# Reading a minibinder interface with a bacterial DUF1844 domain-containing protein

Target sequence: MDEKSAGGIDFYTFVLSLASSAFVHLGDAPHPDTGLPGKPDLALAHQTIDILAMLREKTKGNLTAEEEQFIDHLLTDLRLRYVSRQGGKPE

Starting binder sequence: MKLKDVVREIMKRAKDKSYSELTDALLAAHYYYIVAARNGGEFSVDELMKYVPEVSKEMWKEFKKIIKDLQ

Computed backbone of the complex, before any changes:
């Protein structure tokens, strides 16, 4: 059913789609098309995280508290995982 | 069933869960949404567990209950 596309995408679906893509690029979630781990691509993960961060700033003042908690949670988790994978400091 | 409604219930019911457990439930909801949309809404949550093994059995029970309640 395509009514969601015809009626537009909602905030939760859009944000979760981007976050899921970033998790795949980090190697932390399977690719939705194959069900297999994606090949890590930290540059794309970083770019996707930056897009989400820009979205968070541009929507400032226009989100419900629930929506803020949702996107802030995903951004926090993505940033932690990105730093871990890029720098990989055992310390 | 709308993804936003599932996400809102997960956020509400998982407030006291770890960050990674909440993330895993949200990713499972996204997977369920994509697969259900592609298959006309016929997707087994039990099949989904194969793709997100780090989600606890308690969270899977809540996820299945949320899906059932929203249908």
């Amino acid at each position: 059913m395509d009514e969601k596309s015809a009626g537009g995408i909602d905030f939760y679906t859009f944000v979760l789609s981007l976050a899921s893509s970033a998790f795949v690029h980090l190697g932390d979630a399977p690719h939705p098309d194959t069900g297999l781990p994606g090949k890590p691509d930290l540059a794309l993960a970083h770019q996707t995280i930056d897009i989400l961060a820009m979205l968070r700033e541009k929507t400032k003042g226009n989100l419900t508290a629930e929506e803020e908690q949702f996107i802030d949670h995903l951004l926090t988790d993505l940033r932690l995982r990105y730093v871990s994978r890029q720098g990989g400091k055992p310390e | 069933m709308k993804l936003k409604d599932v996400v809102r219930e997960i956020m509400k019911r998982a407030k006291d869960k770890s960050y990674s457990e909440l993330t895993d439930a949200l990713l499972a909801a996204h997977y369920y949404y994509i697969v259900a949309a592609r298959n006309g809404g016929e997707f087994s949550v039990d099949e989904l567990m194969k793709y997100v093994p780090e989600v606890s059995k308690e969270m899977w029970k809540e996820f299945k209950k949320i899906i059932k309640d929203l249908q």

The target site has a helical face bearing Tyr12, Leu16, Phe23, Phe70 and His73, bordered by charged residues such as Glu66 and Asp77. Beside it lies a loop carrying Pro30, Pro32 and Asp33. The binder is a helical miniprotein of 71 residues.

All structures and outcomes here come from computation, with nothing measured in the laboratory. Each trial makes substitutions in the baseline, the best binder so far, and is judged against it.

## The central helix and its surroundings

Problem: In binder helix 2, Leu27 rests against target Ser20 and Phe23, while Val35 has no steady partner. What follows from changing leucine 27 to isoleucine and valine 35 to phenylalanine?

Solution: Predicted binding is stronger, and both substitutions enter the baseline. Ile27 adds target Ala19 to its contacts, Phe35 reaches target Pro32, and binder Ser20 and Asp24 gain a hydrogen bond and a salt bridge, respectively, to target Arg81. Fuller nonpolar packing probably helps, though neither substitution can be credited alone.

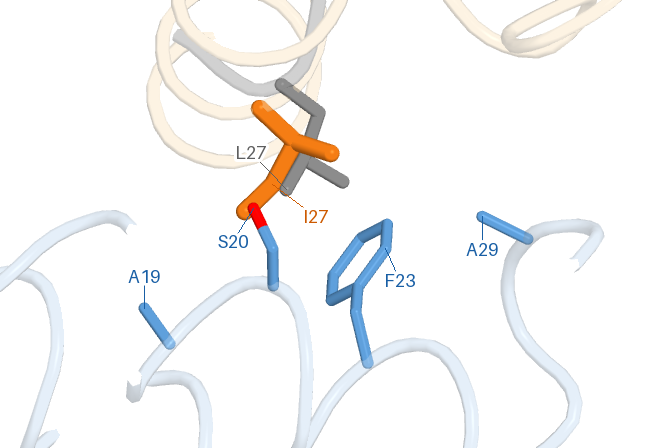
Leucine 27 to isoleucine, with the old side chain gray, the new one orange, and target Ala19, Ser20, Phe23 and Ala29 blue. Each close-up shows one of several predicted models, with close polar atoms joined by dashes; the text follows the consensus of the predictions, so the two can differ.

Problem: Binder Leu22 lies against target His73. How does leucine 22 to phenylalanine fare?

Solution: Predicted binding weakens, so leucine stays. Phe22 still meets His73, but binder Tyr19 and Thr23 lose their hydrogen bonds to it. The larger ring may disturb that polar arrangement.

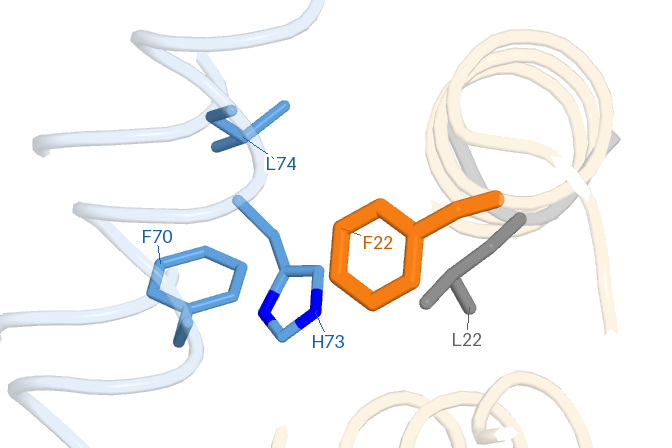
Leucine 22 to phenylalanine, beside target Phe70, His73 and Leu74.

Problem: Val55, in a binder loop, makes no lasting target contact. What does valine 55 to tyrosine do?

Solution: It gives weaker predicted binding and is set aside. Tyr55 hydrogen-bonds to target Asp28, while binder Arg38 loses its bond to the backbone of target Pro32. Whether that exchange explains the result is unclear.

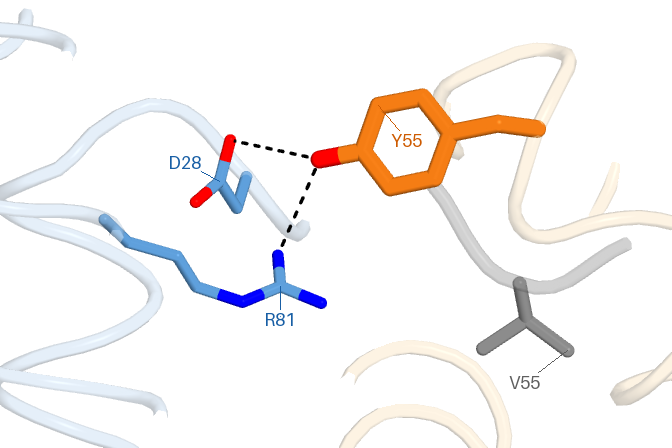
Valine 55 to tyrosine, with the old binder overlaid on the new pose, near target Asp28 and Arg81.

## Helices 1 and 2 across the site

Problem: Binder Leu3 touches target Thr13 and Leu16, and binder Arg38 bonds to the target's Pro32 backbone and pairs with its Asp33. What happens with leucine 3 to tyrosine plus arginine 38 to lysine?

Solution: Predicted binding is far weaker, and neither is kept. The complex cannot be modelled reliably, so contacts cannot tell us which substitution is responsible.

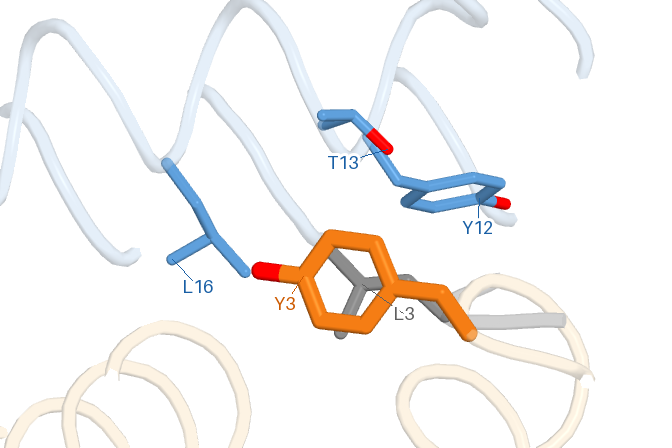
Leucine 3 to tyrosine, beside target Tyr12, Thr13 and Leu16.

Problem: Val7, in binder helix 1, sits against target Tyr12 and Phe70. What is the effect of valine 7 to phenylalanine?

Solution: Valine remains, because predicted binding becomes much weaker. Phe7 contacts target Gln69 and Phe70 but leaves Tyr12, and contacts shift along binder helix 2. The ring is probably too large for this space and displaces the binder.

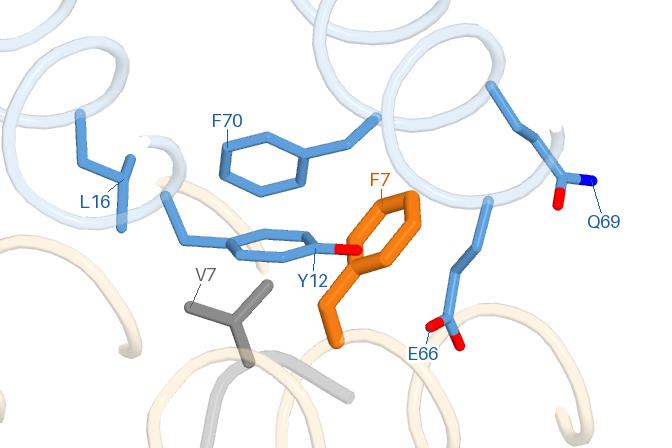
Valine 7 to phenylalanine, among target Tyr12, Leu16, Glu66, Gln69 and Phe70.

Problem: Binder Leu3 leans on target Thr13 and Leu16. What comes of leucine 3 to alanine?

Solution: Binding is predicted to be weaker, and the baseline stands. Ala3 only grazes Thr13 and misses Leu16, suggesting that a methyl group is too short to cover this nonpolar patch.

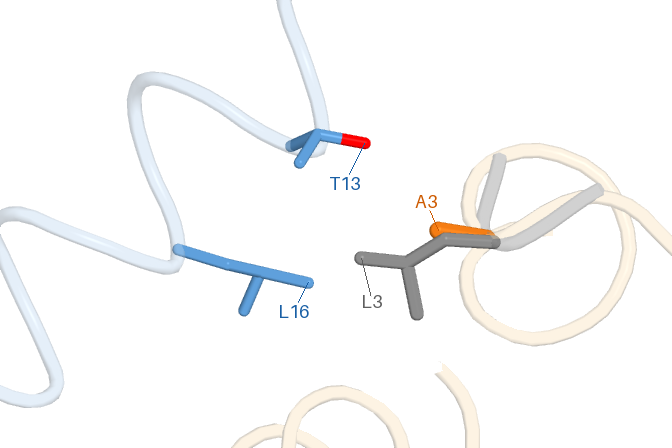
Leucine 3 to alanine, beside target Thr13 and Leu16.

Problem: Binder Leu22 meets target His73, and binder Phe35 covers target Pro32. How does leucine 22 to phenylalanine fare alongside phenylalanine 35 to leucine?

Solution: The pair weakens predicted binding and is dropped. Phe22 keeps its contact, but the neighboring hydrogen bonds to His73 again disappear, and Leu35 scarcely reaches Pro32. Since Phe22 is unfavorable alone, the effect of Leu35 is uncertain.

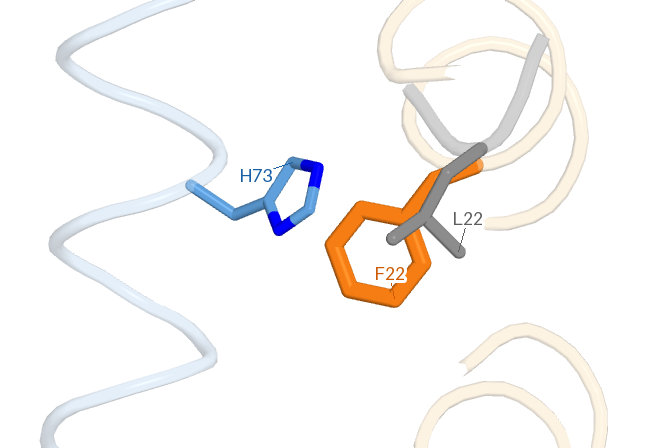
Leucine 22 to phenylalanine, next to target His73.

Problem: Binder Arg8 forms a salt bridge with target Glu66, and binder Ile34 rests on target Pro32. What if we change arginine 8 to isoleucine and isoleucine 34 to threonine?

Solution: Predicted binding is much weaker, leaving the baseline unchanged. Ile8 has no charge to offer Glu66 and only brushes target Tyr12, while the smaller, polar Thr34 loses Pro32. Either loss could matter.

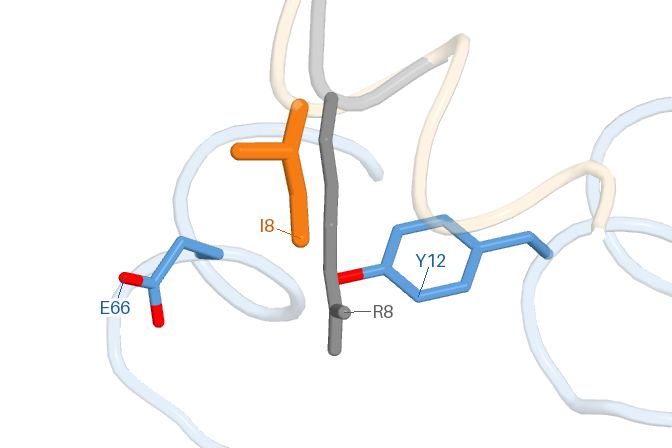
Arginine 8 to isoleucine, near target Tyr12 and Glu66.

Problem: Binder Arg8 pairs with target Glu66, while binder Leu26 nestles against target Phe70 and Leu74. What do arginine 8 to proline and leucine 26 to valine do together?

Solution: They make predicted binding far weaker and are discarded. No trustworthy bound structure emerges. Proline may disrupt helix 1, and valine may underfill the space beside Phe70, but both explanations rest on general chemistry.

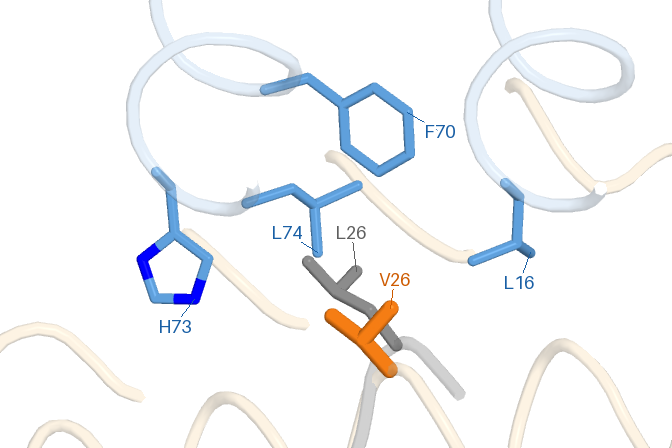
Leucine 26 to valine, among target Leu16, Phe70, His73 and Leu74.

## The binder and target loops

Problem: Glu54, in the binder loop, has no steady target partner. Does reversing its charge, glutamate 54 to lysine, matter?

Solution: Predicted binding is stronger, and Lys54 joins the baseline. It has no steady partner either, so contacts do not explain the gain. Longer-range attraction to the acidic target is one possibility.

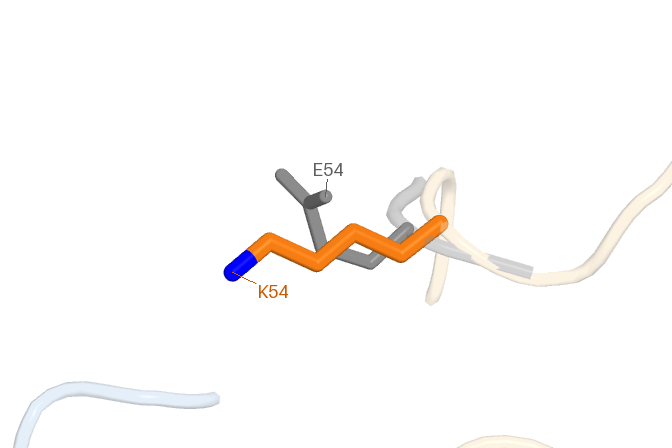
Glutamate 54 to lysine, with no target residue close enough to draw.

Problem: Binder Val55 still lacks a lasting target contact. How does valine 55 to tyrosine fare with Lys54 next door?

Solution: Once more predicted binding is weaker, so valine stays. This time Tyr55 finds no stable partner, and the contacts offer no explanation.

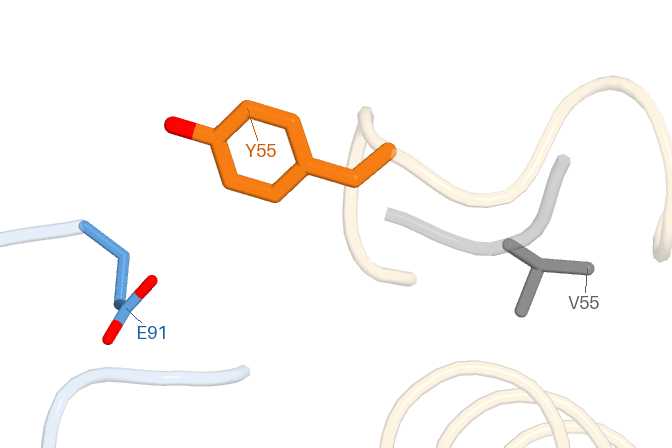
Valine 55 to tyrosine, with the old binder overlaid on the new pose, near target Glu91.

Problem: Val52, in the same binder loop, does not consistently touch the target. What follows from valine 52 to phenylalanine?

Solution: The substitution strengthens predicted binding and is carried forward. Phe52 settles against target Phe23 and Ala29, and binder Asp24 also gains contact with Phe23. The ring apparently spans a gap that valine cannot reliably bridge.

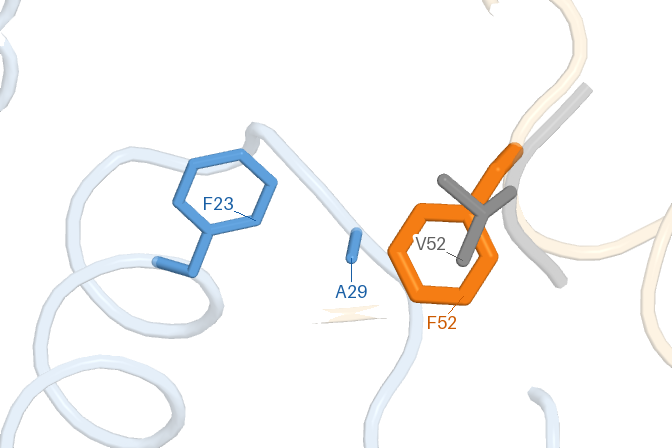
Valine 52 to phenylalanine, beside target Phe23 and Ala29.

Problem: Binder Tyr31 lies on target Pro32 and hydrogen-bonds to the target's Pro30 backbone, while binder Arg38 holds target Pro32 and Asp33. What results from tyrosine 31 to glycine with arginine 38 to asparagine?

Solution: Predicted binding is far weaker, so both original residues remain. Neither replacement keeps a steady target contact. Losing this hold on the target loop is the likely cause, and glycine may also loosen helix 2, but the two effects cannot be separated.

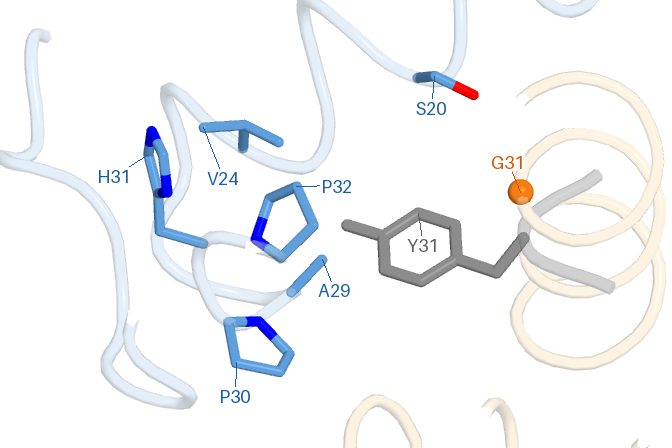
Tyrosine 31 to glycine, near target Ser20, Val24, Ala29, Pro30, His31 and Pro32.

## The target's helical face

Problem: Binder His30 touches target Leu16 and Ser17, with hydrogen bonds to the target's Leu16 backbone and Ser20. What does histidine 30 to tyrosine do?

Solution: Predicted binding is about the same, and histidine is retained. Tyr30 fits against all three residues without those hydrogen bonds, so its packing may compensate for them.

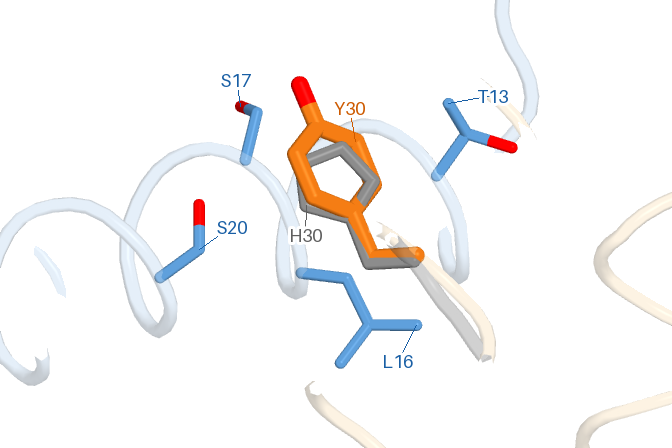
Histidine 30 to tyrosine, beside target Thr13, Leu16, Ser17 and Ser20.

Problem: Binder Leu3 contacts target Thr13 and Leu16. Binder Tyr19 lies along target His73, Thr76 and Asp77, with a backbone hydrogen bond to His73. How do leucine 3 to isoleucine and tyrosine 19 to proline fare?

Solution: Together they give stronger predicted binding, and both are adopted. Ile3 keeps only Leu16, Pro19 keeps only the backbone bond, and binder Thr23 loses its own backbone bond to His73, so contacts do not account for the gain. Proline may suit the start of helix 2, though its contribution is not isolated.

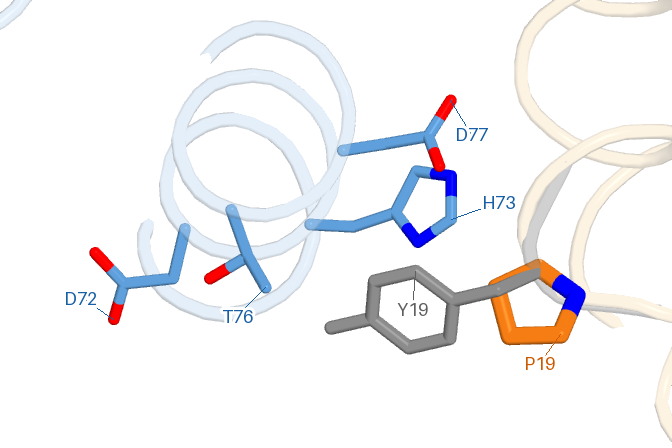
Tyrosine 19 to proline, near target Asp72, His73, Thr76 and Asp77.

Problem: Lys4, in binder helix 1, rests against target Tyr12. What is the effect of lysine 4 to aspartate?

Solution: Predicted binding comes out weaker, and lysine stays. Asp4 still touches Tyr12 but sits near target Asp10, and binder Met11 loses contact with target Phe70. Repulsion between the two aspartates is a plausible cause.

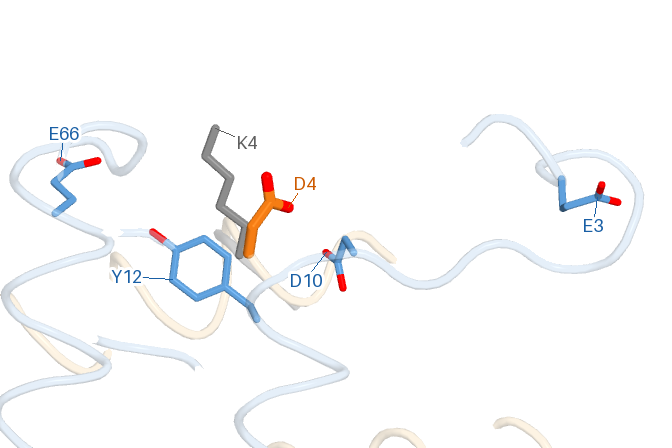
Lysine 4 to aspartate, near target Glu3, Asp10, Tyr12 and Glu66.

## The whole interface

The best design carries Ile3, Pro19, Ile27, Phe35, Phe52 and Lys54. Its predicted binding is far stronger than the starting binder's, and its interface is modelled with confidence.

Final binder sequence: MKIKDVVREIMKRAKDKSPSELTDALIAAHYYYIFAARNGGEFSVDELMKYFPKVSKEMWKEFKKIIKDLQ

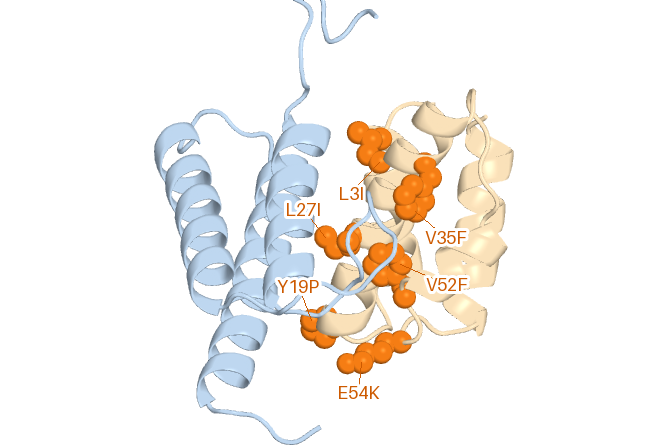
The final complex, with the target pale blue, the binder pale orange, and side chains that differ from the start as orange spheres.

On the target's helical face, the predictions favor closely fitted aliphatic side chains: leucine or isoleucine at binder position 3 to reach target Leu16, Val7 and Leu26 against target Phe70, Leu22 beside target His73, and Ile27 against target Phe23. Binder position 30 accepts histidine or tyrosine. Around the target loop they favor large side chains, with binder Tyr31, Ile34 and Phe35 surrounding Pro32, and binder Phe52 bridging target Phe23 and Ala29.

The favored design also matches the target's polar residues. Binder Arg8, Asp24 and Arg38 pair with target Glu66, Arg81 and Asp33, respectively, and binder Thr23 hydrogen-bonds to target His73 and Asp77. Lysine is preferred to the acidic alternatives at binder positions 4 and 54. The predictions argue against phenylalanine at 7 or 22, alanine at 3, tyrosine at 55, and paired substitutions that strip away both a salt bridge and packing on target Pro32.